The target is an ABM domain-containing protein from Nitrososphaerota, and the sequence used here may be a single domain of it. Its site combines helices rich in aromatic and charged side chains with neighboring loops.

Target sequence: MSKPDKTVKKFFVMLFSGKISEAEKILERLKKSLSDEKEKGYYDALYGIYYAYVNDDYESFVYKLWTNQDFRKQRKKLAEEFRKMAESPFTINPSFYRAWSDFLNMLPELPQPHKLSQKESS

The starting binder is a helical miniprotein of 69 residues: MDEAELYAEGAALFFRYFPVSKEMKEKAEELVEIFEETDDEEIKREAVEELQELEEEISEEFRKPRKKR

Modelled complex:
């Protein structure tokens, strides 16, 4: 397992716990460690998850993972589909899909997103 | 052919859920539909190439800094 797996998990924990500034610092570190051409797609995926979360992108896959029971039930299947995509000879950016597969596999270990707790109060 | 089909199916799934423009989502669905409905191997290949162009566009968008004031 590479160094990004541990740091990547920390990034998600901070992000979804509402520690946005800490998540951003970790993301900047990951930008440097994932700067190789074969790893830049991994960073792009992490940035996309961060972006969707901090900008409340309601159509994003990120929100559906917590709000849609069918998505949560299919988590392992979805992770496998993205893993297959990452192994495809046709994909332009294999590491991009690998990051999504890693994220889906980490979900049971991640805290519930803090923004969902705020939206449930009223 | 198996590999191209897997790619097209995966791309459709990804573009449907990833935070990309509505226009890109619609184009990806159209390309996958073309891929699935034709028996012409050249048209299938062209659809895959256009899907690859869309995938490349997403990567470029995610590498650009966001405009913030």
């Amino acid at each position: 397992m590479s160094k990004p797996d541990k740091t990547v998990k920390k990034f998600f924990v901070m992000l979804f716990s509402g520690k946005i500034s800490e998540a951003e610092k970790i993301l900047e570190r990951l930008k440097k460690s994932l700067s190789d051409e074969k790893e830049k797609g991994y960073y792009d995926a992490l940035y996309g998850i961060y972006y969707a979360y901090v900008n409340d992108d309601y159509e994003s896959f990120v929100y559906k993972l917590w709000t849609n029971q069918d998505f949560r039930k299919q988590r392992k299947k979805l992770a496998e589909e993205f893993r297959k995509m990452a192994e495809s000879p046709f994909t332009i950016n294999p590491s991009f899909y690998r990051a999504w597969s890693d994220f889906l596999n980490m979900l049971p270990e991640l805290p519930q997103p803090h923004k969902l707790s705020q939206k449930e109060s009223s | 052919m198996d590999e191209a089909e897997l790619y097209a199916e995966g791309a459709a799934l990804f573009f449907r859920y990833f935070p990309v423009s509505k226009e890109m989502k619609e184009k990806a669905e159209e390309l996958v539909e073309i891929f699935e409905e034709t028996d012409d191997e050249e048209i299938k290949r062209e659809a895959v190439e256009e899907l690859q162009e869309l995938e490349e566009e997403i990567s470029e968008e995610f590498r650009k800094p966001r405009k913030k004031r």

Every structure and every verdict on binding below comes from computation, with nothing measured. Each variant makes substitutions in the template, meaning the best binder so far.

## Variant 1

Binder Phe18 rests against target Phe96 and Trp100, while binder Glu55 hydrogen-bonds to the backbone of target Ile92 and Asn93. What do F18I and E55W do?

Prediction: The variant scores far below the template, with no reliable placement on the target. Lost aromatic packing or lost hydrogen bonds could be responsible.

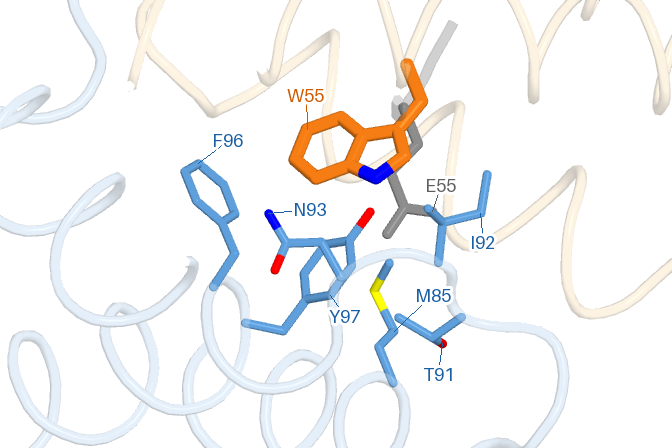
E55W is shown near target Thr91, Ile92, Asn93 and Tyr97, with the old side chain gray, the new one orange and target residues blue. Each close-up shows one of several predicted models, with close polar atoms joined by dashes; the description keeps to bonds found in a majority of the models.

## Variant 2

Binder Gln52 hydrogen-bonds to the backbone of target Phe90, close to where Glu55 holds the same loop. How do Q52L and E55Y fare?

Prediction: The calculation strongly disfavors them and yields no trustworthy pose. Both alter polar partners of the loop backbone, so either may be at fault.

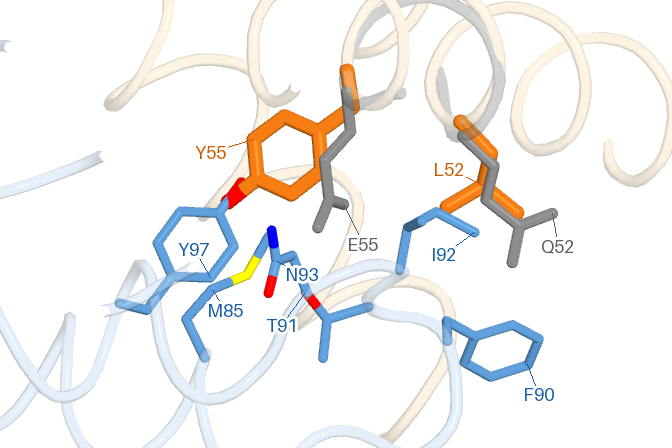
E55Y and Q52L are overlaid on the earlier design's pose, near target Phe90, Thr91 and Ile92.

## Variant 3

Binder Phe14 lies against target Phe82, Phe96, Tyr97 and Trp100, whereas Phe15 has no stable partner. Binder Arg63 sits near target Lys40, and Arg66 against target Tyr47 and Tyr51. What follows from F14L, F15W, R63I and R66K?

Prediction: The variant outperforms in silico and becomes the template. The binder shifts, bringing Leu14 against target Glu81, Phe82 and Met85. Trp15 hydrogen-bonds to target Tyr97, Ile63 meets target Asp44, and the Lys66 contact is a backbone hydrogen bond with target Tyr51. The indole's new bond and relief from repulsion with Lys40 may both help, but no substitution can be singled out.

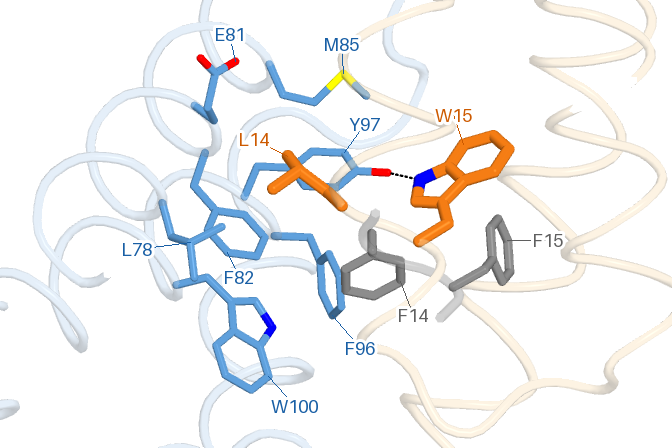
F14L and F15W appear with target Glu81, Phe82, Met85 and Tyr97.

## Variant 4

Binder Ala4 touches target Phe90, and binder Phe62 spans target Gly48, Phe96 and Trp100. What is the effect of A4N with F62L?

Prediction: The pair is predicted to impair binding. Asn4 still touches Phe90, but Leu62 reaches only Phe96. The smaller side chain may underfill this aromatic patch, though Asn4 could also contribute.

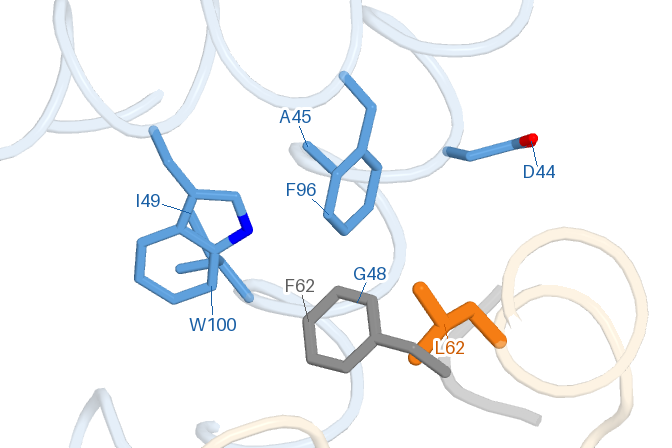
F62L is drawn with target Gly48, Phe96 and Trp100.

## Variant 5

Binder Glu3 leans on target Pro89 and Phe90, while binder Gln52 bonds to that loop's backbone. What happens with E3D and Q52F?

Prediction: This variant falls far below the template and has no dependable pose. Phenylalanine cannot supply glutamine's hydrogen bond, a plausible cause that is not separated from E3D.

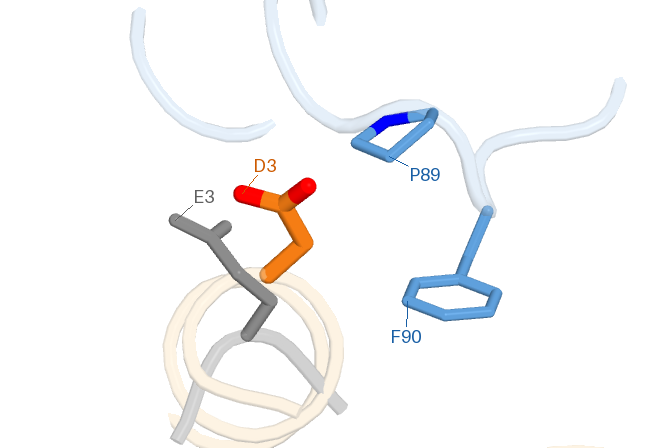
E3D is shown beside target Pro89 and Phe90.

## Variant 6

Binder Leu14 nestles against target Glu81, Phe82 and Met85. How does L14Y compare?

Prediction: It underperforms in silico. Tyr14 keeps those partners and adds a hydrogen bond to Glu81, but binder Glu55 loses its bond to target Tyr97, and binder Tyr17 leaves target Leu78. Although other contacts form, fitting the larger ring may disturb more useful ones.

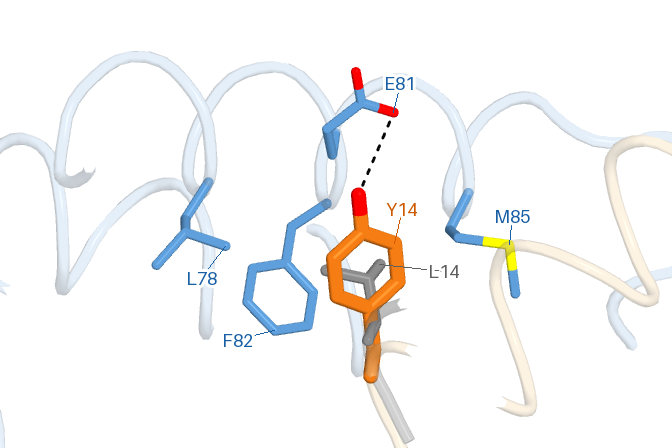
L14Y appears among target Leu78, Glu81, Phe82 and Met85.

## Variant 7

Binder Glu3 contacts target Pro89 and Phe90, and Leu14 sits by target Phe82. Binder Tyr17 meets target Phe61, Phe71 and Leu78, and Ile63 meets target Asp44. What do E3R, L14I, Y17R and I63L do together?

Prediction: The calculation disfavors them heavily. With four contact positions changed and no credible pose, the cause remains unclear.

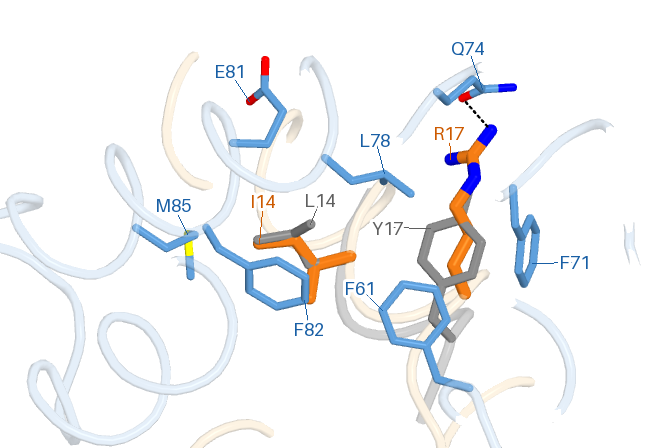
Y17R and L14I are drawn with target Phe61, Phe71, Leu78, Glu81 and Phe82.

## Variant 8

Binder Lys68, in the tail, only grazes target Tyr51 and Asn55. Does K68Q matter?

Prediction: The variant scores about level with the template, which is retained. Gln68 finds no lasting partner, suggesting that this position contributes little.

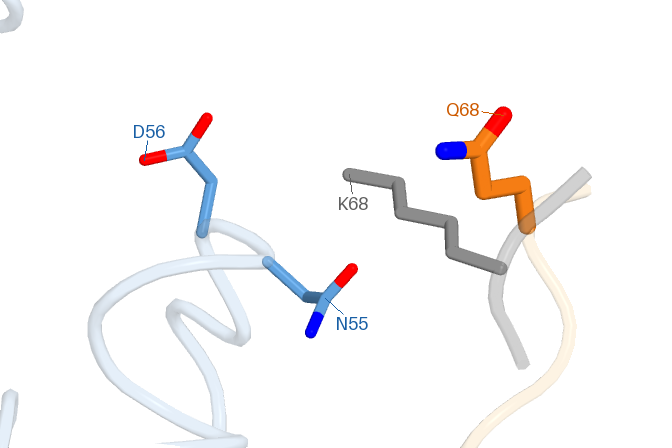
K68Q is shown near target Asn55 and Asp56.

## Variant 9

In the current template, binder Glu55 hydrogen-bonds to target Thr91, Tyr97 and the Ile92 backbone. What does E55S do alone?

Prediction: It is predicted to impair binding severely, and no convincing pose emerges. Serine is probably too short, and lacks the carboxylate, to link these partners.

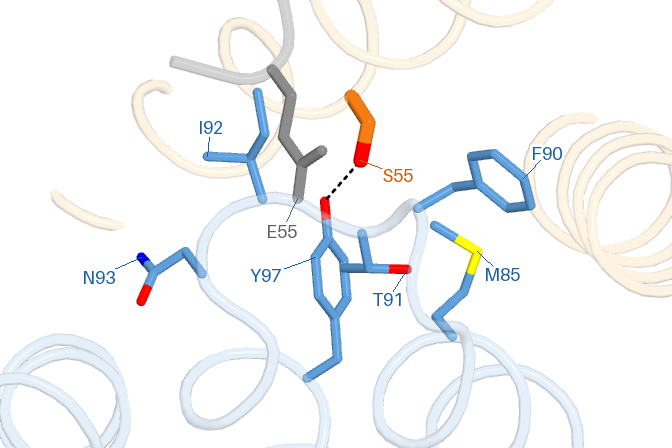
E55S appears with target Thr91, Ile92, Asn93 and Tyr97.

## Variant 10

Binder Gly10 scarcely reaches target Met85, and binder Ser59 just brushes target Asn93. How do G10V and S59I fare?

Prediction: The calculation favors the pair, and this variant becomes the template. Val10 contacts target Glu81, Lys84 and Met85, while Ile59 contacts target Asn93, Phe96 and Tyr97. Binder Ala11 also meets Met85. The added nonpolar bulk likely fills gaps along both helices, though each substitution's share is unknown.

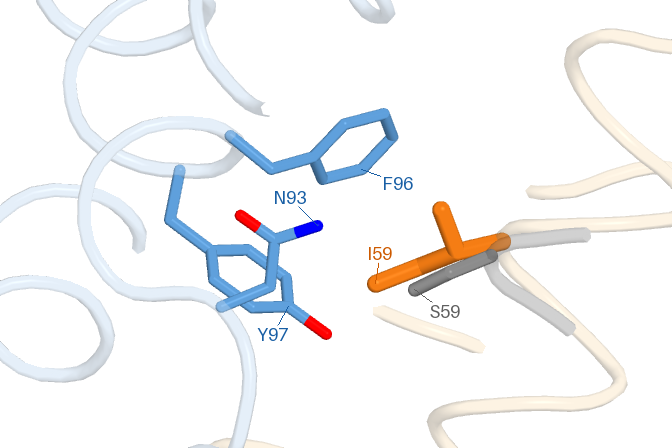
S59I is drawn against target Asn93, Phe96 and Tyr97.

## Variant 11

Binder Leu14 adjoins target Glu81, Phe82 and Met85, and binder Glu55 links target Thr91, Ile92 and Tyr97. What comes of L14K with E55Q?

Prediction: The variant underperforms badly in silico, without a reliable pose. Lysine brings charge to a largely nonpolar spot, and glutamine trades a charged hydrogen-bond acceptor for a neutral amide. Either could explain the drop.

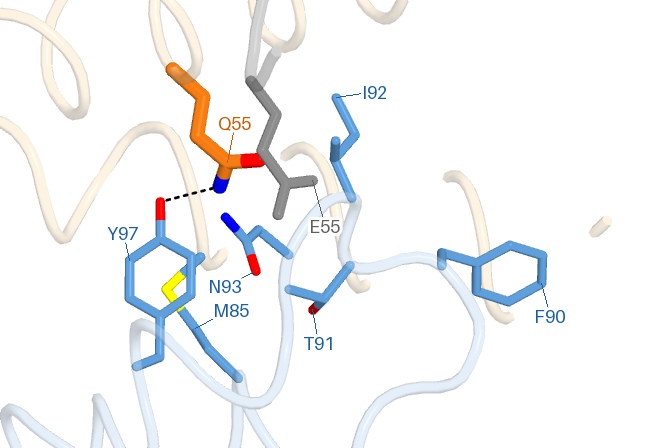
E55Q is shown with target Thr91, Ile92 and Tyr97.

## Variant 12

Binder Phe62 covers target Ala45, Gly48, Phe96 and Trp100, while Glu55 bonds to the target's Thr91 loop. What about E55G and F62N?

Prediction: They score far below the template, leaving the binder's placement uncertain. Removing both the carboxylate and the ring probably weakens two anchors, and glycine may also loosen the helix.

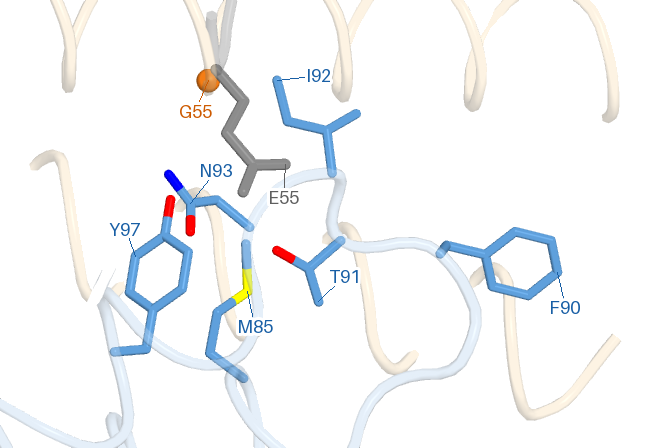
E55G is overlaid on the earlier design's pose, near target Thr91, Ile92 and Tyr97.

## Variant 13

Binder Tyr17 lies against target Phe61, Phe71 and Leu78 and hydrogen-bonds to target Gln74. How does Y17K change things?

Prediction: It is predicted to improve binding and is carried into the template. Lys17 keeps Phe71, Leu78 and the Gln74 bond, and adds a salt bridge to target Glu81. Binder Pro19 and Phe62 now contact Phe61. Lysine seems to suit this spot by pairing a nonpolar stem with a charged tip. Arginine appeared here only alongside other substitutions, so its own effect is unknown.

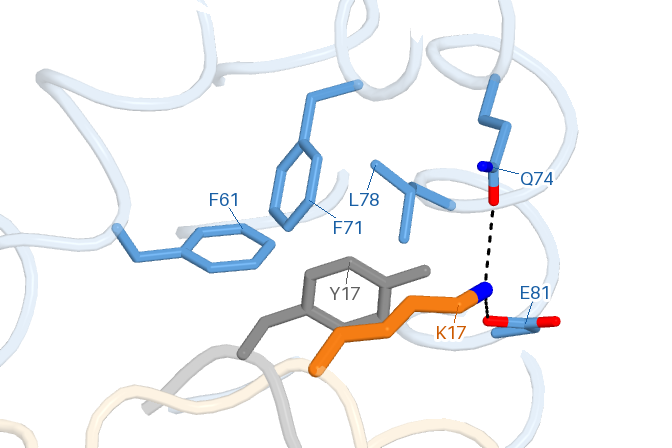
Y17K appears with target Phe71, Gln74, Leu78 and Glu81.

## Variant 14

Binder Glu55 still bonds to target Thr91, Tyr97 and the Ile92 backbone. What happens when E55D keeps the charge on a shorter side chain?

Prediction: The calculation strongly disfavors it. Asp55 holds Tyr97 but loses Thr91 and Ile92, and binder Lys17 loses its bond to target Gln74. Charge alone appears insufficient without glutamate's reach.

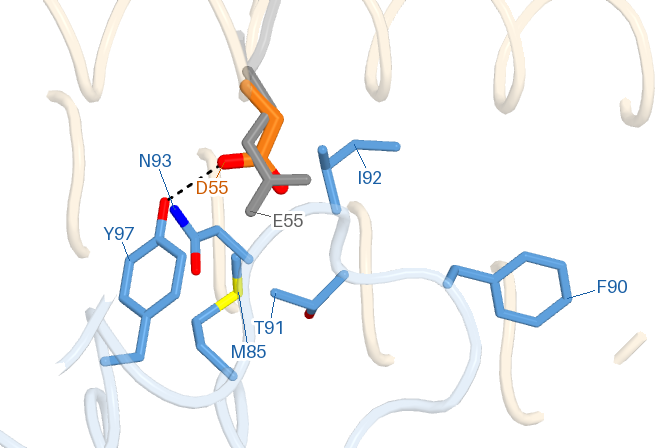
E55D is drawn with target Thr91, Ile92 and Tyr97.

## Variant 15

Binder Phe18 touches target Phe82, and binder Ile63 touches target Asp44 and Phe96. What do F18M and I63V bring?

Prediction: The variant scores below the template. Val63 keeps both partners, whereas Met18 has no persistent contact. Losing the ring-to-ring contact is the likelier cause, although it is not tested alone.

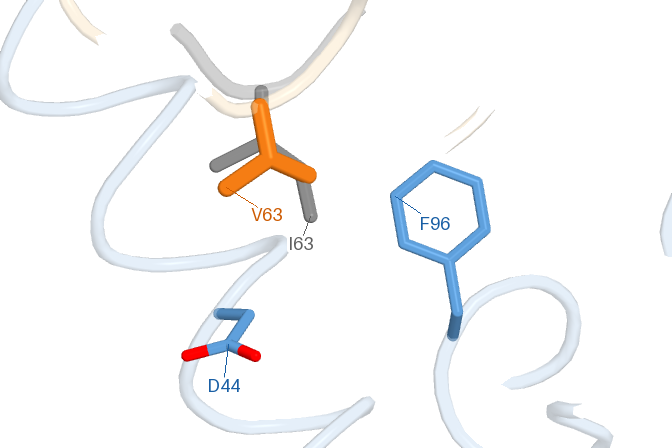
I63V is shown beside target Asp44 and Phe96.

## Variant 16

Binder Glu3 rests on target Pro89 and Phe90, and binder Lys64 has no regular partner. What is the effect of E3A with K64F?

Prediction: The pair outperforms in silico, giving a new template. Ala3 retains both contacts and Phe64 meets target Tyr47, while binder Glu56 and Pro65 lose their contacts with target Ile92 and Tyr51. The aromatic pairing, the removal of charge beside a nonpolar loop, or both may account for the gain.

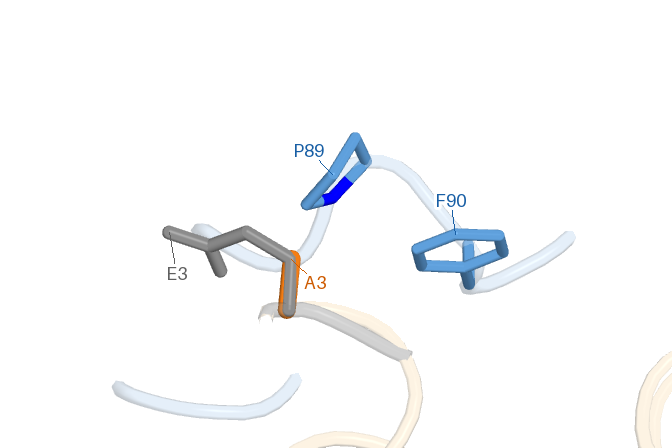
E3A appears next to target Pro89 and Phe90.

## Variant 17

Binder Tyr7 sits against target Met85, Phe90 and Thr91, and binder Phe64 against target Tyr47. How do Y7F and F64W compare?

Prediction: The calculation finds little difference, so the template stays. Both new rings keep the same partners, suggesting that aromatic packing matters more here than the exact ring.

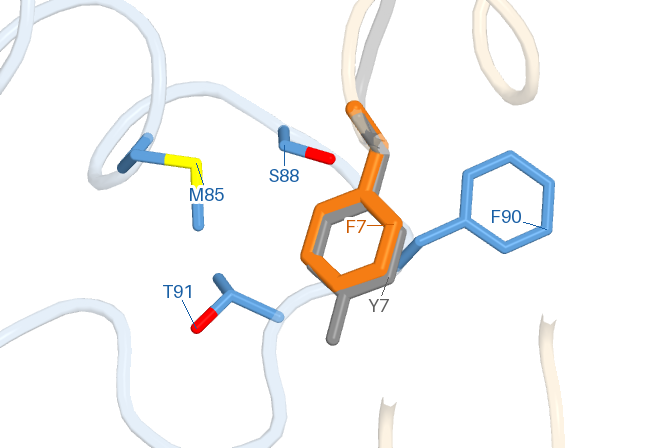
Y7F is drawn with target Met85, Phe90 and Thr91.

## Variant 18

Binder Phe18 contacts target Phe61 and Phe82, and Pro19 contacts target Ser60 and Phe61. Binder Gln52 bonds to the target's Phe90 backbone, while Lys68 has no fixed partner. What follows from F18L, P19F, Q52D and K68R?

Prediction: Together they are predicted to impair binding greatly, and no pose is dependable. A reshaped binder loop or the loss of glutamine's hydrogen-bond donor could be responsible.

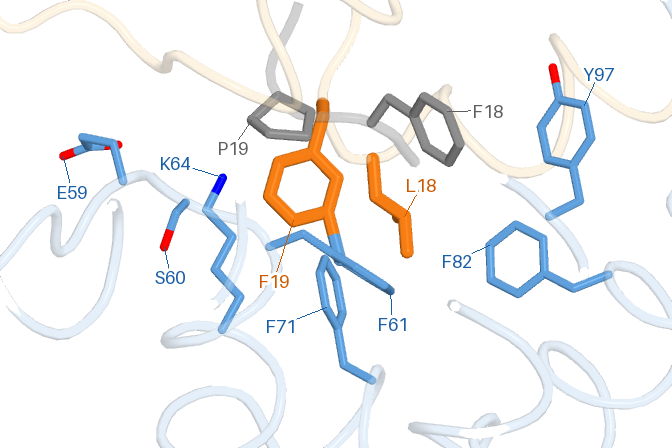
P19F and F18L are shown with target Ser60, Phe61 and Phe82.

## The resulting design

Variant 16 is the best overall. It scores far above the starting binder and has a confidently modelled interface. It carries E3A, G10V, F14L, F15W, Y17K, S59I, R63I, K64F and R66K.

Final sequence: MDAAELYAEVAALLWRKFPVSKEMKEKAEELVEIFEETDDEEIKREAVEELQELEEEIIEEFIFPKKKR

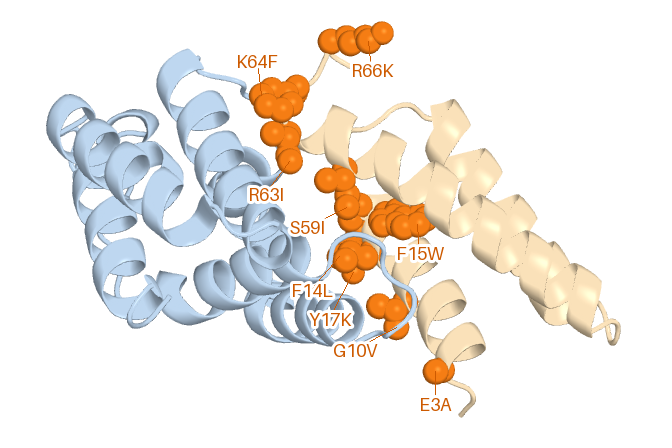
The whole final complex shows the target in pale blue and the binder in pale orange, with side chains that differ from the start as orange spheres.

## What this target wants

The predictions most clearly favor glutamate at binder position 55, long enough to link target Thr91, Tyr97 and the Ile92 backbone. Every variant replacing it drops sharply, including those with only serine or aspartate substituted. Binder Gln52 also seems worth keeping for its bond to the target's Phe90 backbone, though it is never changed alone.

Along the binder's first helix, the favored design has alanine at 3 and an aromatic ring at 7 by target Phe90, valine at 10 by target Met85, and tryptophan at 15 bonding to target Tyr97. Leucine is preferred over tyrosine at 14, and lysine over tyrosine at 17, where it reaches target Glu81. Further along, phenylalanines at 18 and 62, isoleucines at 59 and 63, and a ring at 64 cover the target's aromatic surface, with support only from combined substitutions.

The predictions argue against shortening the polar side chains that hold the target loop or giving up the rings at binder positions 18 and 62. They also show that an extra hydrogen bond need not help when other contacts are lost to accommodate it.